Researcher: The target is the ribosome maturation factor RimM from Gammaproteobacteria: MPVAERWVVLGRVTGAYGVRGWVKVRSYTQPADNILRYTPWWIAQQGGQKEYPVVSGRVQGGFVVAQLAGLDVREAAMALAGSAISAPRSLLPPLPAGEYYWSDLIGLKVVNQEGVDFGTVTRLFETGANDVLVVDDGETERFIPYVFGMYVSAVDLEAGLMRVDWDADF

The starting binder is a nanobody, numbered sequentially along its chain: EVQLVESGGGLVQPGGSLRLSCVGSGRTSSIILMGWYRQAPGQEPEFLARIFRKGLIEYADSVKGRFTISRDLAKSTVYLQMDYLKPEDTAVYYCNAVLREDLTEAWGQGTQVTVSS

The predicted pose of the binder on its target:
Amino acid sequence: MPVAERWVVLGRVTGAYGVRGWVKVRSYTQPADNILRYTPWWIAQQGGQKEYPVVSGRVQGGFVVAQLAGLDVREAAMALAGSAISAPRSLLPPLPAGEYYWSDLIGLKVVNQEGVDFGTVTRLFETGANDVLVVDDGETERFIPYVFGMYVSAVDLEAGLMRVDWDADF
Amino acid sequence: EVQLVESGGGLVQPGGSLRLSCVGSGRTSSIILMGWYRQAPGQEPEFLARIFRKGLIEYADSVKGRFTISRDLAKSTVYLQMDYLKPEDTAVYYCNAVLREDLTEAWGQGTQVTVSS
């Protein structure tokens, strides 16, 4: 079966920088300016995603700023505010077994060993230790440390499924 | 807003013990986990231990078996019992909390622990 191209969210446009169409970006890469190496960016807009080659960029005052091809005025840059920045998964380096990008995990359905549906992964956060999954079924939020082989027993990206060793009551 | 205040640091000889405390105040009902980190001069911060609101505890491998985290939920207080202290445990120790809403973090101002013969 051919696998549909997977997309990774690399960051979000937070606003315009200056008057010449540069954008401010919240990067989800580590280090933050690594996002600039993944060109072109695909940026969500009404009617779908649009491709923007990255012309230039740098870290500025604790955030990333970037010049995008075809974006020459402040108003156009501001129109992208709030939009996700994505790239094809194939442009990203592979990770060791049991490790995934956050965007790989967001949206997965989470089921425990007993088949209880915990809902989906909605967010993650970093704590200086294992990342923590936020799993939400619309009624209950669960905070599950991402520890493959301990709390997370399987990740199946094609099925959109994550299996956890986690009690429904916990 | 949540404010965190650490206490219990000090000077101790190798092999000794200290117990750190961290008291939270403000919107403490929003806290989903609390933990301890340390930072020695010129080094990056190091995670030590954390306790989730539902009671799960995690330790860094470097302190497992020597440090014990505990809490008093009614007082919004977390403790770090540190046993068998070594000179390499010398650092400023910070309390940390993660809040449910935007997953924002609160940090204390730190308490110095010095392990010296």
């Amino acid at each position: 079966m051919p696998v549909a191209e997977r997309w990774v969210v690399l960051g979000r446009v937070t606003g315009a920088y200056g008057v010449r169409g540069w954008v401010k970006v919240r990067s989800y890469t580590q280090p933050a300016d690594n996002i600039l190496r993944y060109t072109p960016w695909w940026i969500a807009q009404q009617g779908g995603q649009k491709e923007y080659p990255v012309v230039s960029g740098r870290v500025q005052g604790g955030f990333v700023v970037a010049q995008l091809a075809g974006l020459d005025v402040r108003e156009a840059a501001m129109a992208l505010a709030g939009s996700a920045i994505s790239a094809p998964r194939s442009l990203l380096p592979p990770l060791p077994a049991g490790e995934y990008y956050w965007s790989d995990l967001i949206g997965l359905k989470v089921v425990n060993q007993e088949g209880v549906d915990f809902g989906t992964v909605t967010r993650l956060f970093e704590t200086g230790a294992n990342d923590v999954l936020v799993v939400d079924d619309g009624e209950t939020e669960r905070f599950i440390p991402y520890v493959f082989g301990m709390y997370v027993s399987a990740v199946d990206l094609e099925a959109g499924l994550m299996r956890v060793d986690w009690d429904a009551d916990f | 807003e949540v404010q965190l205040v650490e206490s219990g640091g000090g000077l101790v000889q190798p092999g000794g013990s200290l117990r750190l405390s961290c008291v939270g105040s403000g919107r403490t009902s929003s806290i989903i986990l609390m933990g301890w980190y340390r930072q020695a001069p010129g080094q990056e911060p190091e995670f030590l231990a954390r306790i989730f609101r539902k009671g799960l505890i995690e330790y860094a491998d470097s302190v497992k078996g020597r440090f014990t985290i505990s809490r008093d939920l009614a007082k919004s207080t977390v403790y770090l019992q540190m046993d068998y202290l070594k000179p390499e445990d010398t650092a400023v120790y910070y309390c940390n909390a993660v809040l449910r809403e935007d997953l924002t973090e609160a940090w204390g101002q730190g308490t110095q622990v010095t392990v010296s013969s």

Where does it sit?

Modeller: Every structure and outcome here is a computed prediction, with no experimental measurement behind it. The nanobody covers target strands bearing F125, V132, F143 and P145. Beside them are the target's T127 to N130 loop and an aromatic patch of Y151, W166 and F170. All three CDRs take part, along with framework residues Y37 and F47.

Researcher: What does E58->D do in the binder's CDR2?

Modeller: The prediction is essentially unchanged. E58 rests against target P145, whereas the shorter D58 only grazes N130 and Y151. Binder L56 also loses P145, and hydrogen bonds to the target loop rearrange, with no net benefit. The starting design remains the current lead.

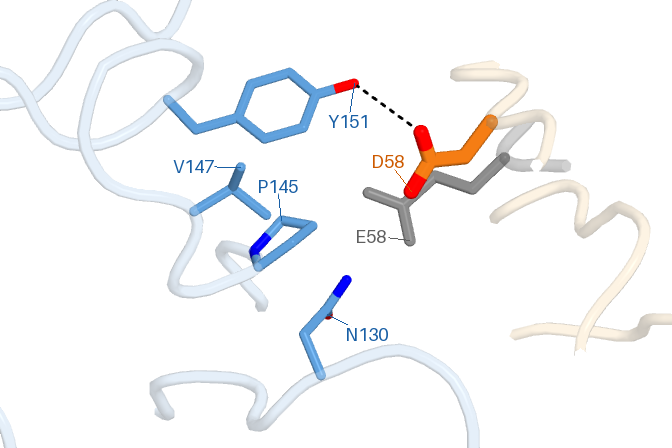
E58->D near target N130, P145 and Y151, with the old side chain gray, the new one orange and target residues blue. The close-ups each come from a single predicted structure, whose polar contacts are dashed; a bond that most other predictions lack is treated as absent in the text.

Researcher: And L56->V, also in CDR2?

Modeller: It comes out about level, and is not kept. L56 touches target P145, Y151, W166 and F170. Valine is hydrophobic too but has less reach. The variant's placement is uncertain, so which contacts survive is unknown.

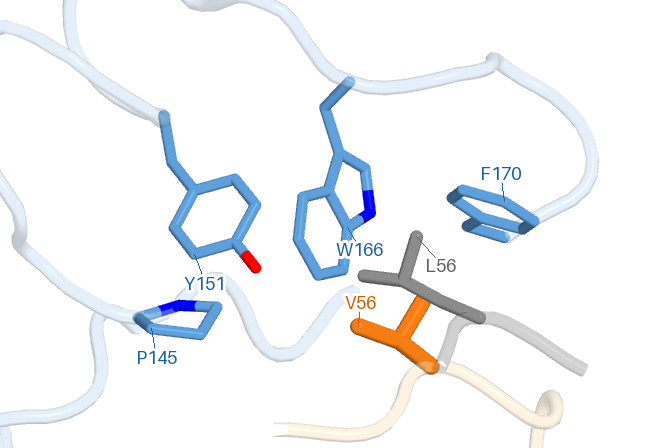
L56->V with target P145, Y151, W166 and F170.

Researcher: What about I32->F in CDR1?

Modeller: That is expected to be a weaker binder. I32 nestles against target F125 and F143. A rigid ring may be too bulky there, though the variant has no reliable pose to confirm it.

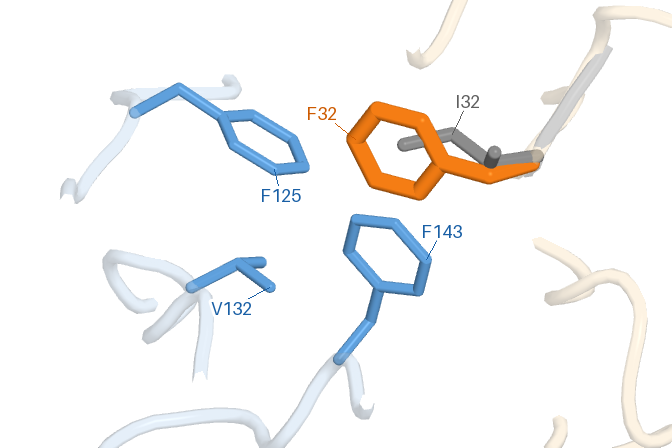
I32->F, overlaid on the earlier pose, with target F125, V132 and F143.

Researcher: How does L103->W fare in CDR3?

Modeller: It comes out behind in the prediction. L103 lies against target R123 and F125. Tryptophan could in principle stack on either, but may need more room than leucine leaves. With no dependable pose, that is an inference.

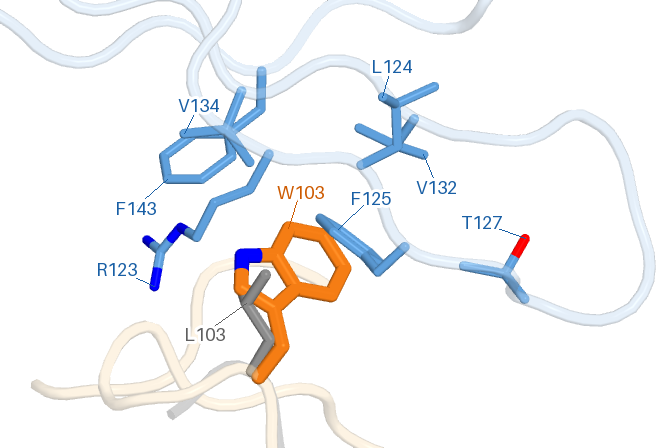
L103->W, overlaid on the earlier pose, among target residues including R123 and F125.

Researcher: Back in CDR1, what happens with I32->R?

Modeller: Weaker binding is predicted. Arginine would bring a charge to where isoleucine meets target F125 and F143, although its actual position is unresolved. Since phenylalanine also falls behind, this spot seems to prefer a compact, nonpolar side chain.

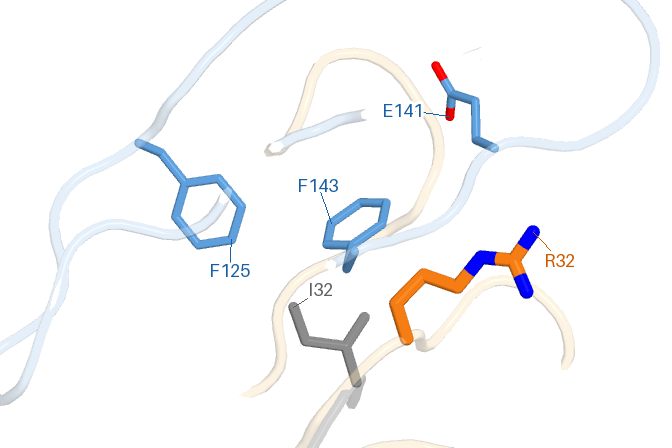
I32->R with target F125, E141 and F143.

Researcher: What does V98->Y do in CDR3?

Modeller: It makes little difference to the prediction. V98 touches target F125. Tyrosine keeps that contact, reaches T127 and hydrogen bonds to the backbone of E126, while binder E58 loses P145. The added contacts bring no overall gain, so the current lead is still the starting design.

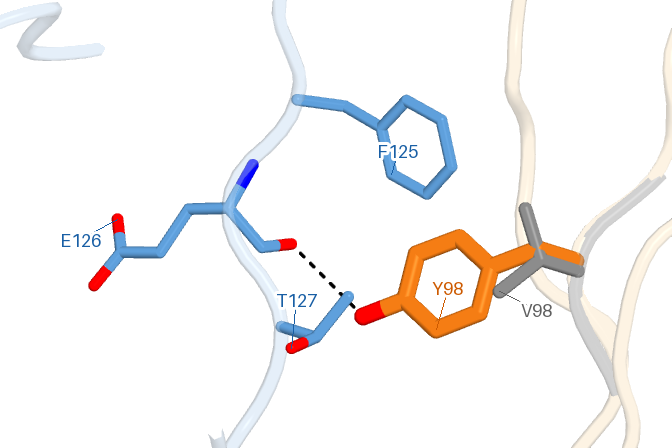
V98->Y with target F125, E126 and T127.

Researcher: And K54->S in CDR2?

Modeller: This is expected to be a much stronger binder, and it becomes the current lead. Lysine and serine both touch target F170. Elsewhere, binder Y37 gains a hydrogen bond to target T127, and binder E58 one to N130. Removing a long, charged side chain from the edge of the aromatic patch may let the nanobody settle better, though the local contact alone does not explain so large a gain.

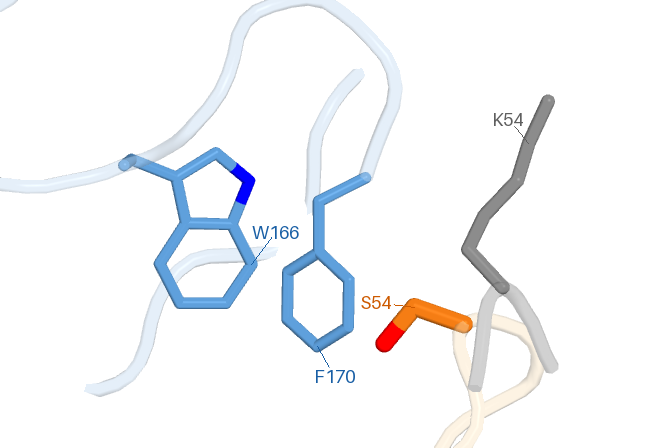
K54->S with target W166 and F170.

Researcher: With S54 in place, what about L33->I in CDR1?

Modeller: The prediction puts it behind the current lead. Both residues touch target F125, but binder Y37 gives up its contacts with T127 and moves to G128. Isoleucine branches closer to the backbone and may fit less comfortably, although the contacts do not establish the cause.

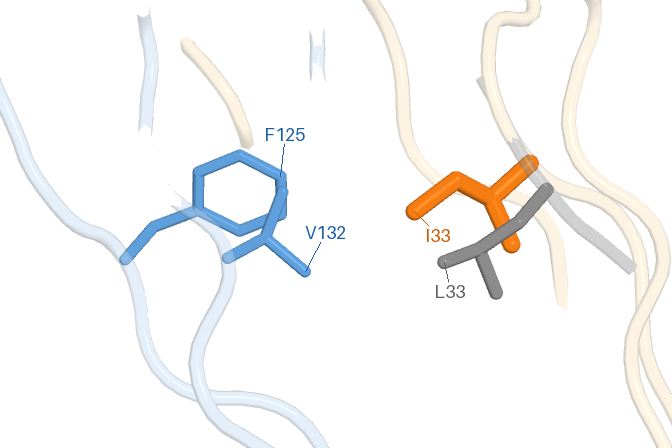
L33->I with target F125 and V132.

Researcher: How does V98->W compare?

Modeller: It comes out about even and is not carried forward. Tryptophan keeps valine's contact with target F125 and adds T127. Binder Y37 again moves from T127 to G128, this time without a net cost, so that shift alone is a poor guide to the outcome.

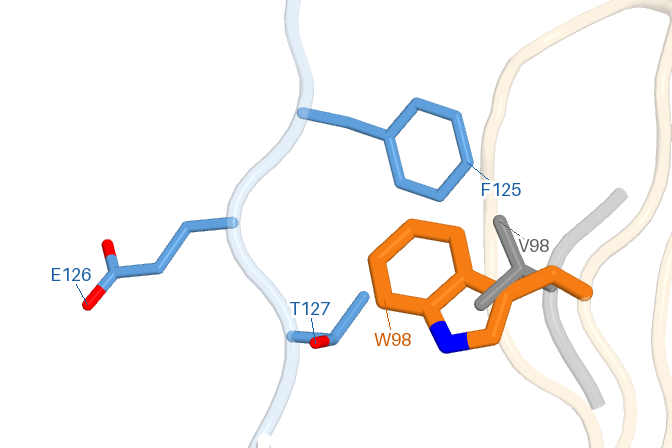
V98->W with target F125, E126 and T127.

Researcher: What does R53->I do in CDR2?

Modeller: It comes out ahead in the prediction and joins S54 in the current lead. R53 only brushes target F143, whereas isoleucine sits against the ring, and binder R100 now contacts it too. A nonpolar side chain probably covers that phenylalanine better than a flexible, charged one.

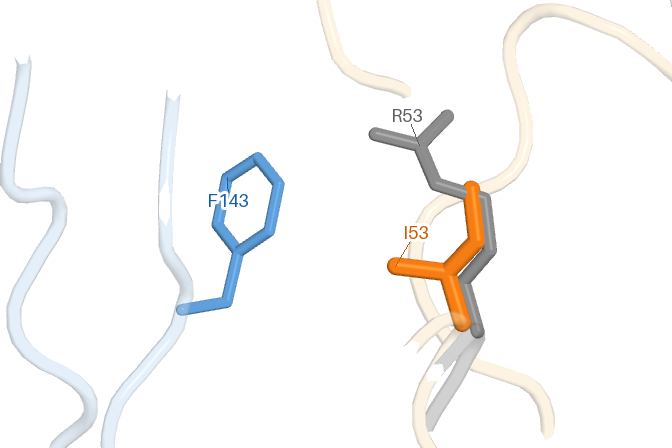
R53->I with target F143.

Researcher: And E58->W on that design?

Modeller: A much weaker binder is expected. In the current lead, E58 hydrogen bonds to target N130 and touches P145. Tryptophan lacks the carboxylate and adds considerable bulk. No trustworthy pose emerges, but the earlier tolerance of aspartate suggests that a modest-sized polar residue suits this position.

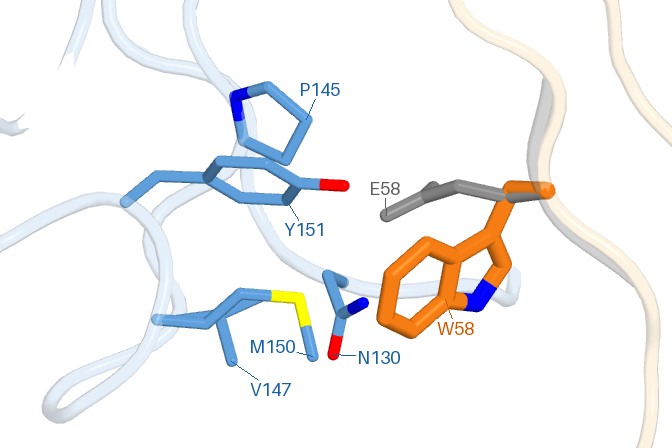
E58->W, overlaid on the earlier pose, near target N130, P145 and Y151.

Researcher: What about F52->D, also in CDR2?

Modeller: That falls far behind in the prediction. F52 spans target V132, F143 and P145, all nonpolar. Aspartate would remove the ring and put a charge against a surface poorly suited to it. This is a likely reason, though the variant cannot be placed with confidence.

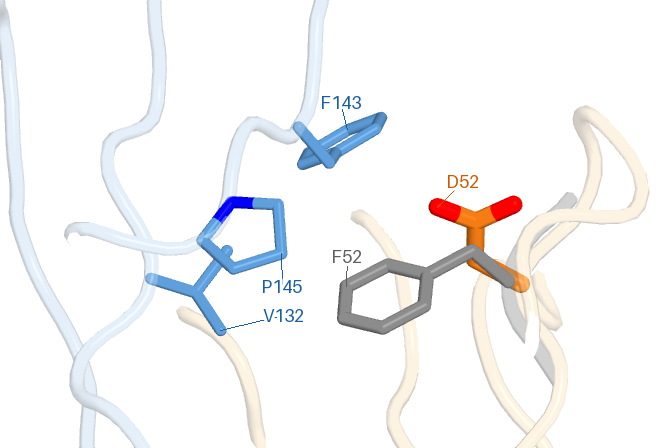
F52->D, overlaid on the earlier pose, with target V132, F143 and P145.

Researcher: How does E101->Q fare in CDR3?

Modeller: Predicted binding stays about the same, and E101 is retained. It hydrogen bonds to target R123 through its own backbone, while Q101 has no consistent target contact. Neither that bond nor the negative charge seems to contribute much.

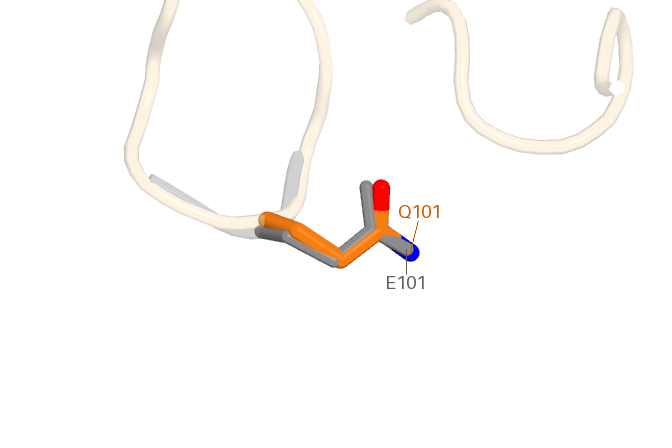
E101->Q, with the old binder overlaid on the new pose and no target residue near enough to draw.

Researcher: Returning to CDR2, what does S54->E do?

Modeller: It is expected to bind far more weakly. S54 touches target F170, and glutamate yields no reliable pose. Both lysine and glutamate do much worse than serine, which suggests that length or charge of either sign is unwelcome here.

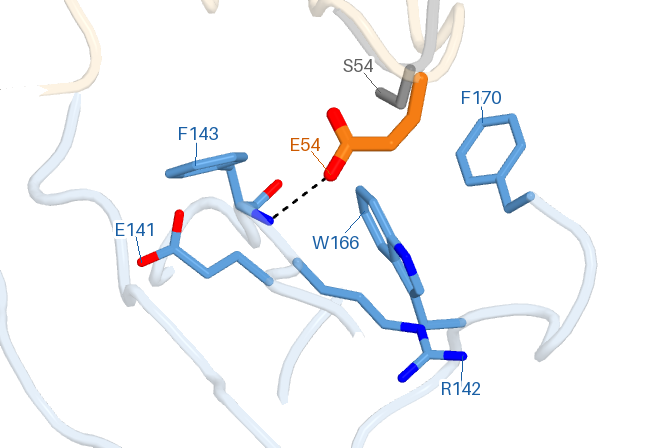
S54->E among target residues including E141, W166 and F170.

Researcher: What about V98->W, now that I53 is present?

Modeller: Again the prediction hardly moves, so valine stays. Tryptophan extends the contact from target F125 to E126 and T127. This position appears to have room for a large ring but to gain nothing from one.

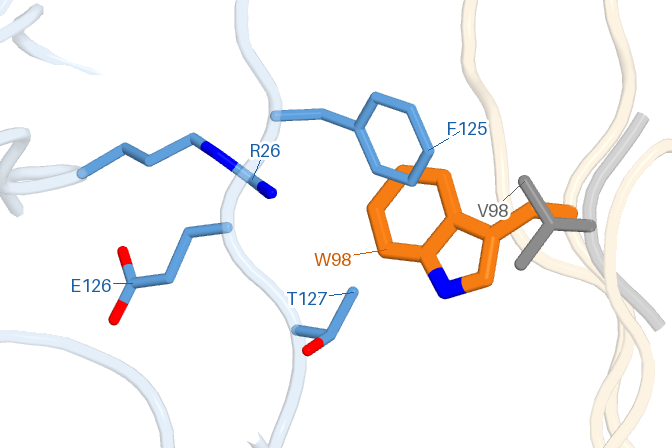
V98->W with target R26, F125, E126 and T127.

Researcher: And L56->W in CDR2?

Modeller: This variant is expected to be a stronger binder and becomes the current lead. Tryptophan keeps leucine's contacts with target Y151, W166 and F170 but gives up P145. Binder E58 now touches Y151 and hydrogen bonds to it, binder R50 shifts its bond from the backbone of N130 to the side chain, and binder R100 leaves F143. The broad indole may complement the aromatic patch better. Valine was roughly neutral in the starting design, so the gain need not reflect size alone.

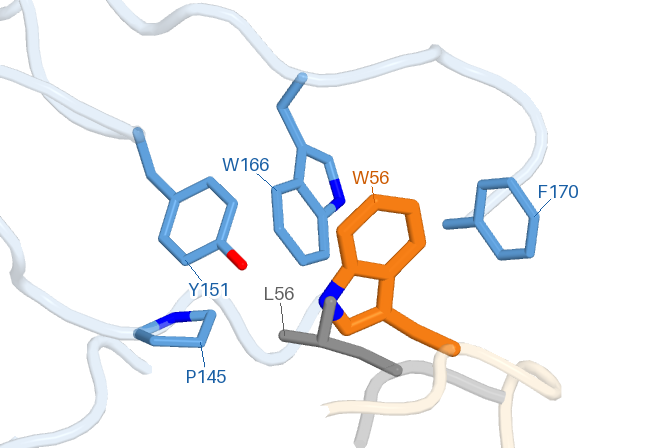
L56->W with target P145, Y151, W166 and F170.

Researcher: Which design is best overall?

Modeller: The one carrying R53->I, K54->S and L56->W, all in CDR2. It comes out far ahead of the start in the prediction, with a confidently modelled interface. Its sequence is: EVQLVESGGGLVQPGGSLRLSCVGSGRTSSIILMGWYRQAPGQEPEFLARIFISGWIEYADSVKGRFTISRDLAKSTVYLQMDYLKPEDTAVYYCNAVLREDLTEAWGQGTQVTVSS

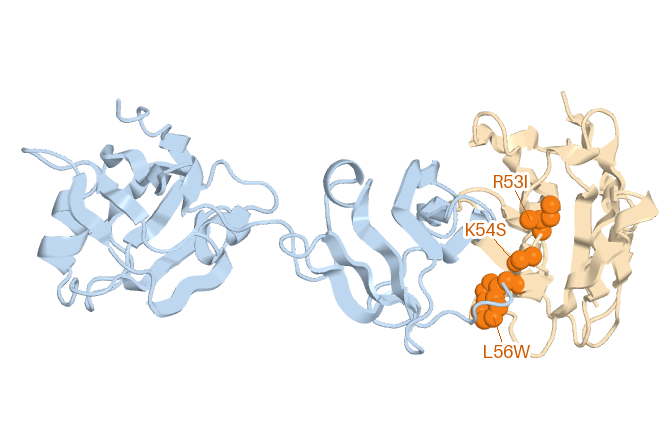
The final complex, with the target pale blue, the binder pale orange and side chains that differ from the start as orange spheres.

Researcher: What does this target want from a binder?

Modeller: The predictions favor nonpolar cover for its hydrophobic strands. That means binder F52 across target V132, F143 and P145, I53 on F143, and the aliphatic I32, L33 and L103 around F125. At the target's aromatic patch, they favor tryptophan at binder position 56, with a small, uncharged serine at 54.

Polar contacts border this core. Binder Y37 and R50 hydrogen bond to the target's T127 to N130 loop, E58 bonds to target Y151, and R100 forms a salt bridge with target E141. Of those binder positions only 58 is varied, and it tolerates aspartate. Positions 98 and 101 accept the swaps tried without benefit.

The predictions argue against the charged residues tried at binder positions 32, 52, 53 and 54, against bulky rings at 32, 58 and 103, and against isoleucine at 33.